Mutating a nanobody against an Amycolatopsis DUF6801 protein

The target is a DUF6801 domain-containing protein from Amycolatopsis: MGFRRFLTASTATVLVLAGTAGPARAATTYDTPPGGVLYNCTFPGVGPQPVTAVAEFTGPDGVAAGSTFPITGISGTIYLGTTTRNLMRALGYDGVRGTGMVPVTASNATLDSSTGGTIPEQYWPPLTGTIGFAAGSESFVAGGPGVIVFGTGTPFSLTLQFHRAPNNTWTTAWVSSCTLKVTSPAQNTLFSPDLLVT

The starting nanobody, numbered sequentially along its chain, is: EVQLVESGGGVVQPGGSLRLSCAASGFTFSNQLDYWYRQAAGIERELIATIFNGDDKDYVDSVKGRFTISRDNSENTMYLQMNSLRAEDTGLYYCAREGLSRPGTIYWGQGTLVTVSS

Structure prediction before any mutation:
């Protein structure tokens, strides 16, 4: 819960690089579609398992053609299905930590850089299982005038450690590979809103 | 907004059965993650059953084999079939729905009372 929910489109003061005081940039929150986006991800002891991912980030409400701009605060939740949750419980796992995120793609723009995301140490009450990620950033170079449409990326991976409740230890790292679930009709993977390029 | 309304609670003898309903309005998703919780007097609300992505169901041990969660997506309604009821099942029963949005939000019903007594 946080200030991301209360960002509104408005000019605000933004300080960038030393020696320049620029006008505040308006910021916009970008969100996955209602109901999230379906993926299949691999987990220890099982093949691909269905998950639902939701994500958000902060970005500008407009950019100039050809400019470099960041998106920040890439965060979200991956909801695990019952098969995965039951396997984790049977293995004595009650938590997760690591690195990774659902990456953000952009039409009419070129990815310049990514920091990746973090998966803070987190624990699962009975019958629950989620992987929360946060603190991701990406930078893009805008294309020509029009719009940039953001989407969730595929494939991607998460590097995970699981907490062992019985002895209070963490596993070694596991790589969970995630691929967009193919649906009919094709699912909506696009963030809202679009970004105007002038 | 999602709104949830429970119904079907009542008074029943031990060994009896009840079927709770939870009618949802607002957004519906094929990948819906829905819950049943219960709360006995003086105790924290307890998650007792989940249904995920079609018919992917799970239960706490105390109700496994006696309770069945189900969902009718065409009516945007989920159910809890409660069989072989015991005195310790007495409490307020809440349905809940994962918002599948930012920030993680759970939508709650108002609760329906189940009383199991002789």

All structures and effects on binding here are computed rather than measured, and may be mistaken.

The first design mutates the nanobody with Thr50Ser/Pro103Trp, for a large predicted loss. Originally, Thr50 rests against target Leu127 and Pro103 against target Arg5. The mutant cannot be placed reliably, so either the missing methyl group or the bulky indole could be responsible.

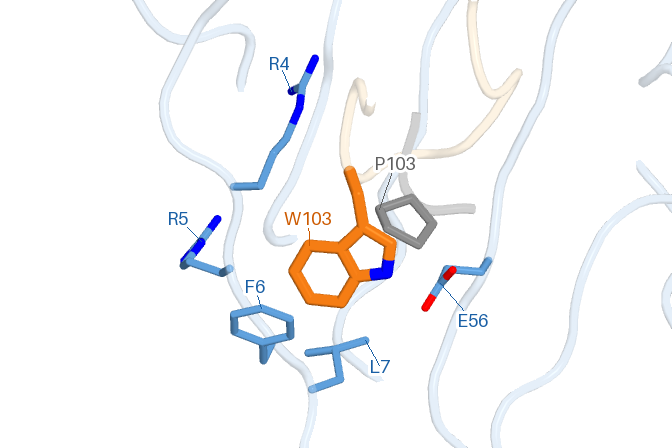
Pro103Trp near target Arg5 and Glu56, with the old side chain gray, the new one orange and target residues blue. Throughout, dashed lines are the polar contacts of just the one model drawn; some don't hold up in repeat predictions, and the text doesn't count them.

Asn31Tyr/Leu100Val is less likely to bind than the start, by the model. In CDR1, Asn31 hydrogen-bonds to target Thr52 and the Gly35 backbone, while Leu100 in CDR3 lies against target Gly35, Thr52 and Tyr79. The new pose is uncertain, but tyrosine may crowd this patch and valine may fall short of it.

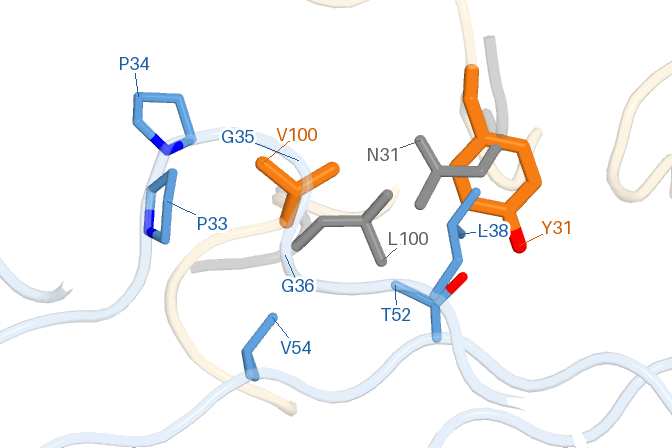
Asn31Tyr/Leu100Val laid onto the earlier pose, near target Gly35, Leu38 and Thr52.

Lys57Gly/Ser101Thr is predicted to diminish binding. The original residues only graze target Thr82 and Val54, respectively, and the mutant has no dependable pose, so the contacts do not explain the loss.

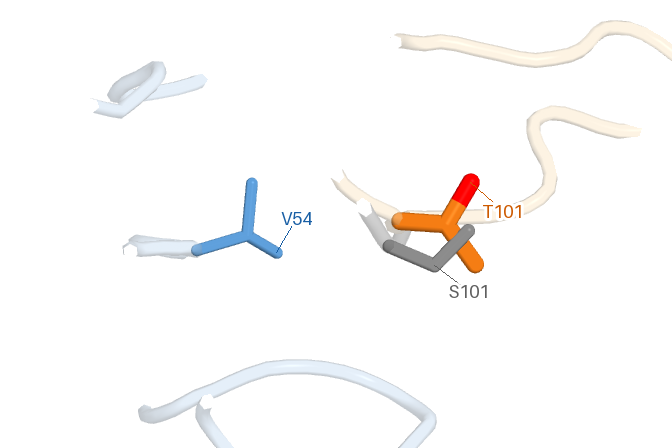
Ser101Thr beside target Val54.

Phe52Met/Arg102Asn is inferior by the score. Phe52 sits against target Gly81, and Arg102 forms salt bridges with target Asp31 and Glu56, though it also lies near the like-charged Arg5. No clear binding mode emerges, and losing either the ring or the charge could matter.

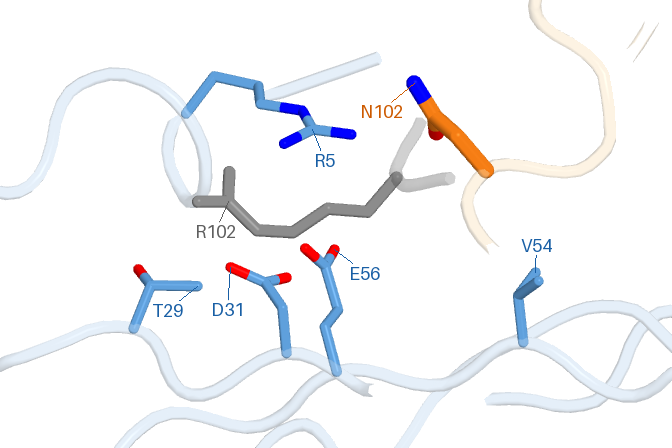
Arg102Asn laid onto the earlier pose, near target Arg5, Asp31 and Glu56.

Leu33Phe/Asp58Ser brings a large predicted loss. Leu33 only brushes target Tyr79 and Arg85, whereas Asp58 in CDR2 pairs with target Arg89 and touches Thr82 and Leu127. Serine cannot keep that salt bridge, a plausible cost, although the mutant's placement is unresolved.

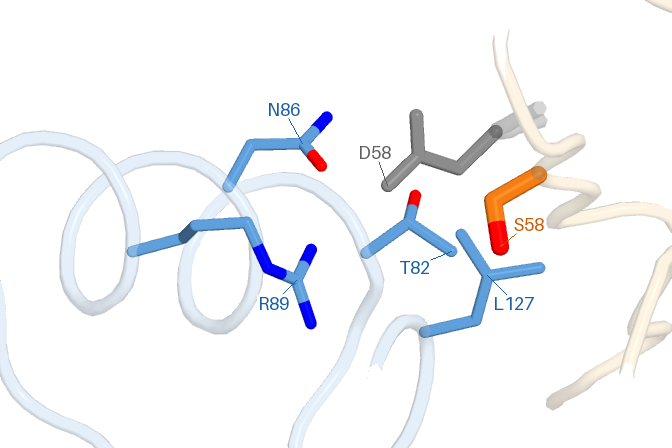
Asp58Ser near target Thr82, Arg89 and Leu127.

With Asn31Glu/Leu100His, the nanobody is far less likely to bind, by the model. Both original residues meet target Gly35 and Thr52. A longer, charged side chain and a polar ring may fit poorly there, but no trustworthy pose shows how.

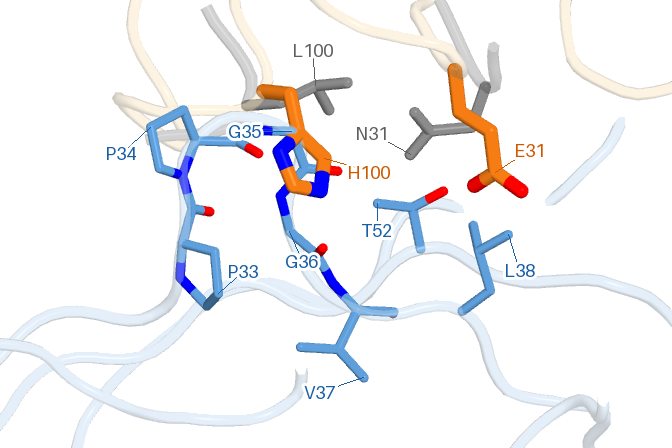
Asn31Glu/Leu100His laid onto the earlier pose, near target Gly35 and Thr52.

Asp58Asn/Leu100Ile gives a predicted loss. The amide gives up the charge that pairs with target Arg89, and isoleucine moves the branch point of a side chain lying against target Gly35 and Tyr79. Conservative as these mutations look, the pose becomes uncertain.

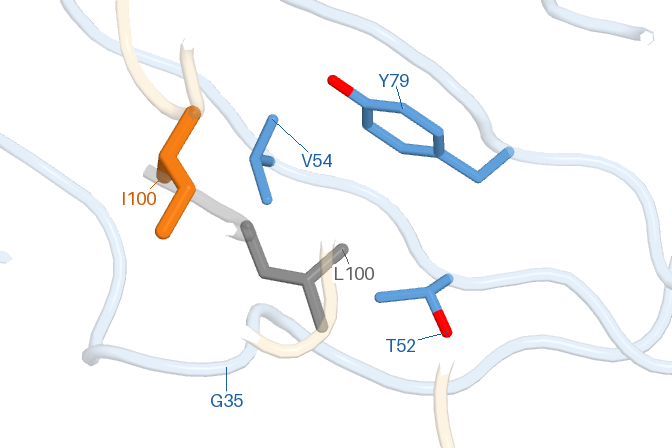
Leu100Ile near target Gly35, Thr52 and Tyr79.

Asn31Gln/Ser101Leu/Arg102Asn is far inferior by the score. It lengthens the amide that bonds to target Gly35 and Thr52, adds bulk near target Val54, and removes the charge facing target Asp31 and Glu56. No firm pose results, and the three effects cannot be separated.

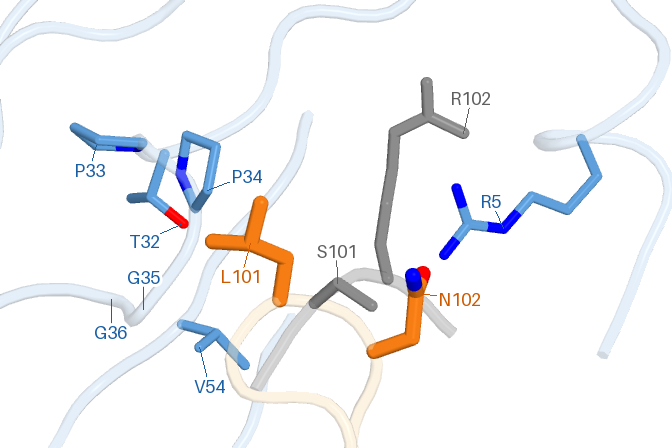
Ser101Leu/Arg102Asn laid onto the earlier pose, near target Pro34 and Val54.

Leu33Glu/Glu98Met is predicted to diminish binding sharply. Glu98 leans on target Tyr79 and hydrogen-bonds to it, with Leu33 close by. Methionine is a poor partner for a tyrosine hydroxyl, which may contribute, though the new geometry is undetermined.

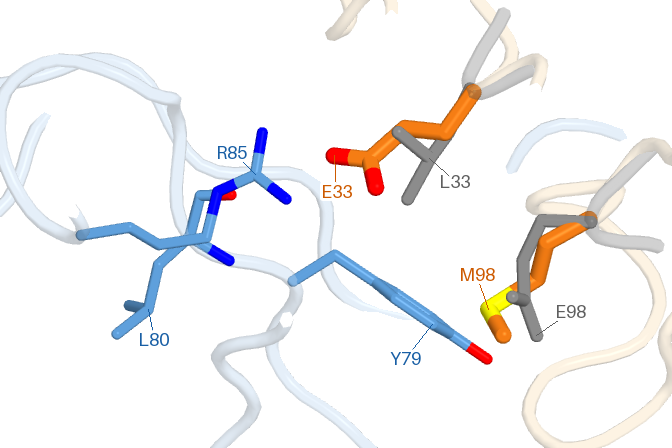
Leu33Glu/Glu98Met laid onto the earlier pose, near target Tyr79 and Arg85.

For Asp56Phe/Pro103Glu, the predicted loss is large. Asp56 hydrogen-bonds with target Thr82, in a helix, and Pro103 touches target Arg5. The mutant is not convincingly placed, but phenylalanine cannot supply aspartate's side-chain bonds. The start remains the running best.

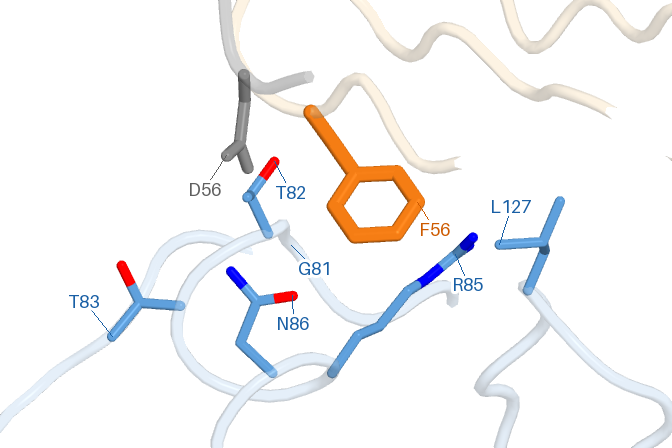
Asp56Phe near target Thr82, Thr83 and Arg85.

Ser101Arg/Pro103Arg yields a predicted gain and becomes the running best. Where serine skimmed target Val54, Arg101 reaches Pro34. Arg103 leaves target Arg5 and lightly approaches Glu56, Ser75 and Thr77. The added packing, or a positive charge near the glutamate, may account for the gain.

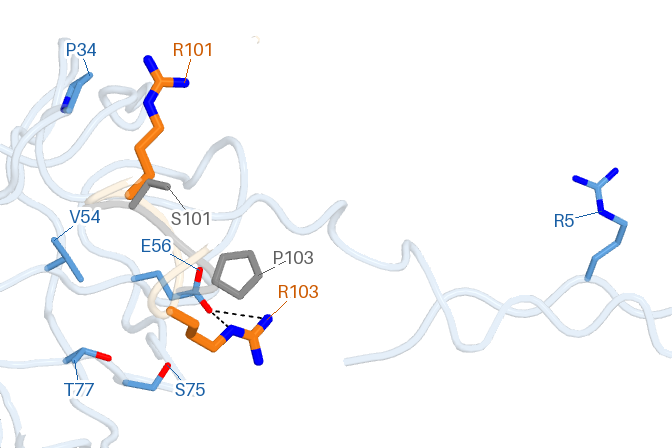
Ser101Arg/Pro103Arg near target Pro34, Glu56 and Thr77.

On that background, Phe29Ile/Asp56Thr/Leu100Phe is much less likely to bind, by the model. Phe29 covers target Pro34 and Gly35, Asp56 bonds to target Thr82, and Leu100 fits against target Val54 and Tyr79 while its backbone bonds to Gly35. Altering them together leaves no reliable pose and no single culprit.

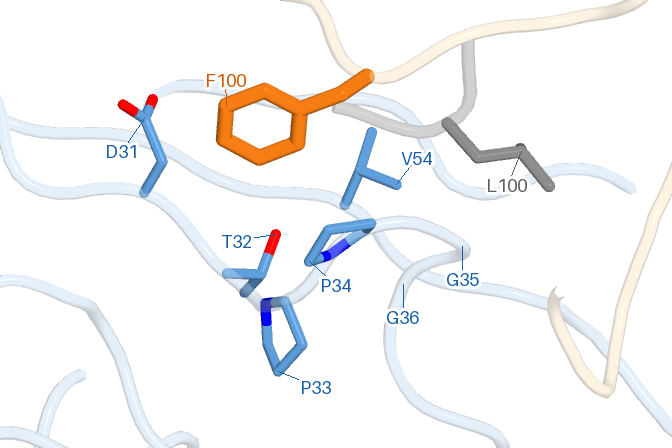
Leu100Phe near target Pro34, Gly35 and Val54.

Gly99Arg/Arg102Gly is predicted to boost binding and is carried forward. Position 99 has no lasting target contact before or after. Gly102 surrenders the salt bridge to target Asp31 and sits loosely by Val54, Ala55 and Glu56. Meanwhile, binder Arg101 gains contact with target Asp31 and a hydrogen bond to the Thr32 backbone. Removing the side chain at 102 may let CDR3 settle closer, although neither mutation is tested alone.

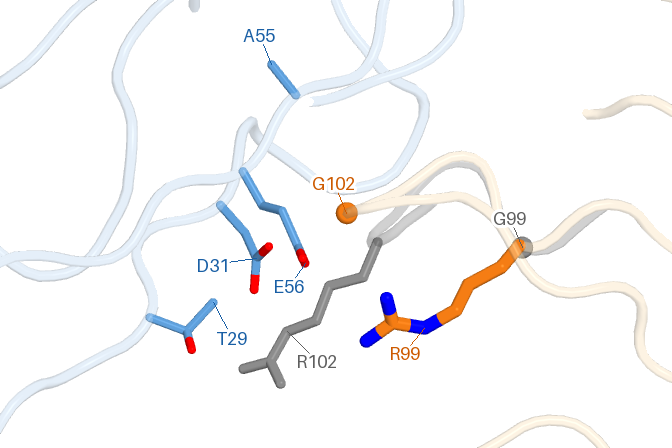
Gly99Arg/Arg102Gly with target Asp31, Ala55 and Glu56.

Leu100Ile/Gly104Asn is far inferior to this running best by the score. Leu100 makes backbone hydrogen bonds with target Gly35 and Gly36; isoleucine loses them, though it touches Val54 and Tyr79. Asn104 bonds to target Tyr79, which glycine only grazed, but binder Arg101 and Arg103 lose hydrogen bonds. The pattern suggests a distorted loop, perhaps from branching near the backbone or from losing glycine's flexibility.

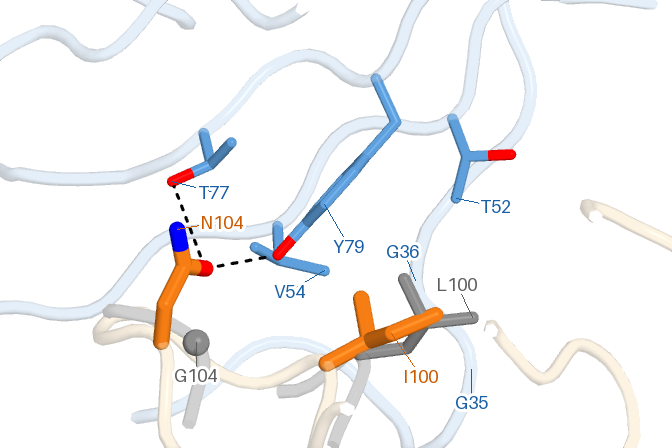
Leu100Ile/Gly104Asn near target Gly35, Val54 and Tyr79.

Asn31Asp/Asn53Leu/Arg101Tyr is superior by the score and becomes the running best. Leu53 meets target Thr52 and Tyr79, where asparagine had no steady contact. Tyr101 replaces arginine's salt bridge to target Asp31 with a hydrogen bond and lies against Pro33 and Pro34, giving up bonds to Thr32 and Ser192. Binder Asp31 still touches target Gly35 but no longer bonds to it. New nonpolar packing may outweigh the lost polar contacts, since aromatic rings sit well against prolines.

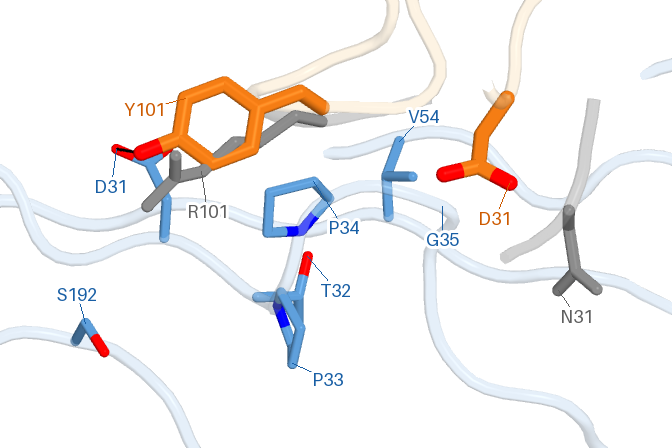
Asn31Asp/Arg101Tyr near target Asp31, Pro33, Pro34 and Gly35.

A large predicted loss follows from Asp31Asn/Tyr101Trp. Binder residue 31 touches target Gly35 either way. Tryptophan stays against target Asp31 and Pro34 but loses the hydrogen bond and the Pro33 contact, which points to position 101 as the likelier cause.

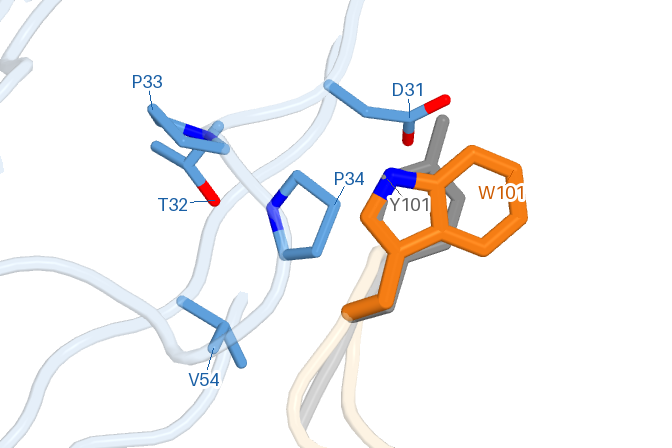
Tyr101Trp near target Asp31, Pro33 and Pro34.

Leu53Asn/Arg103Pro is predicted to diminish binding greatly. These reversions remove leucine's packing against target Thr52 and Tyr79, along with arginine's salt bridge to target Glu56 and backbone bond to Thr77. Proline has neither a charge nor a backbone NH to offer. The nanobody adopts a different pose, with Asn53 just reaching target Thr172 and Pro103 brushing target Thr42 and Pro48.

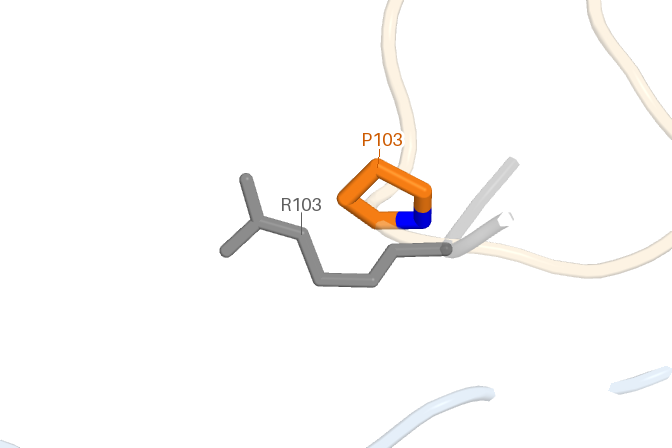
Arg103Pro with the old binder laid onto the new pose, and no target residue close enough to draw.

Tyr101Ser/Gly102Arg is far less likely to bind, by the model. Serine lacks the ring that covers target Pro33 and Pro34, and arginine adds bulk where Gly102 makes a backbone hydrogen bond with target Ala55. Either could unseat CDR3, though the mutant's pose is too uncertain to tell.

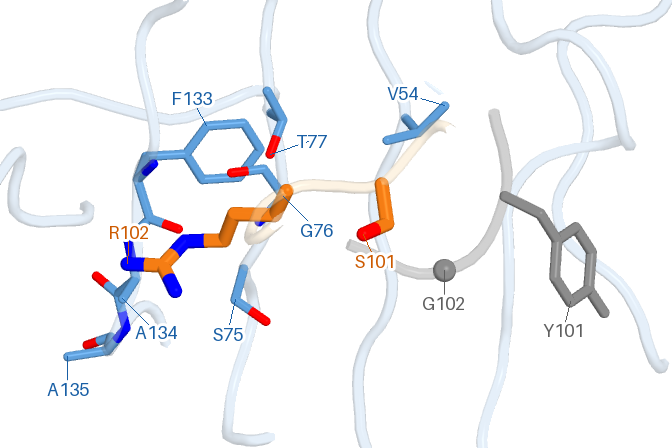
Tyr101Ser/Gly102Arg laid onto the earlier pose, near target Val54, Ser75 and Thr77.

The best design overall carries Asn31Asp/Asn53Leu/Gly99Arg/Ser101Tyr/Arg102Gly/Pro103Arg. It is far superior to the start by the score, and its interface is predicted with confidence.

Its sequence is: EVQLVESGGGVVQPGGSLRLSCAASGFTFSDQLDYWYRQAAGIERELIATIFLGDDKDYVDSVKGRFTISRDNSENTMYLQMNSLRAEDTGLYYCARERLYGRGTIYWGQGTLVTVSS

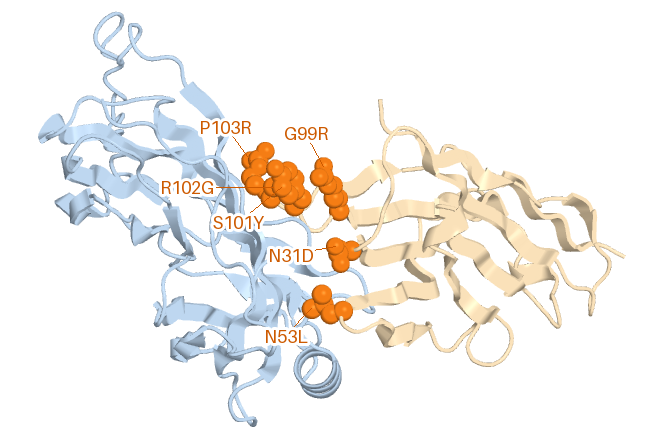
The final complex, with the target pale blue, the binder pale orange and side chains that differ from the start as orange spheres.

The predictions favor a CDR3 whose backbone bonds directly to the target, at Gly35, Ala55 and Thr77. That arrangement uses leucine at 100, tyrosine at 101 to reach target Asp31 and the two prolines, glycine at 102, and arginine at 103 opposite target Glu56. Around target Tyr79, they favor nonpolar contact from binder Leu33, Leu53 and Leu100, with Glu98 as a hydrogen-bond partner. In CDR2, they favor keeping Phe52, Asp56 and Asp58 against target Arg85, Thr82 and Arg89, respectively, while binder Leu47, Thr50 and Val60 cradle target Leu127.

The mutations to avoid are those that replace the binder's acids at 56, 58 or 98, put a β-branched or aromatic residue at 100, exchange Tyr101 for tryptophan or serine, or restore Arg102 or Pro103 in the remodelled loop. Every design changes several residues at once, so each of these single-position preferences remains an inference.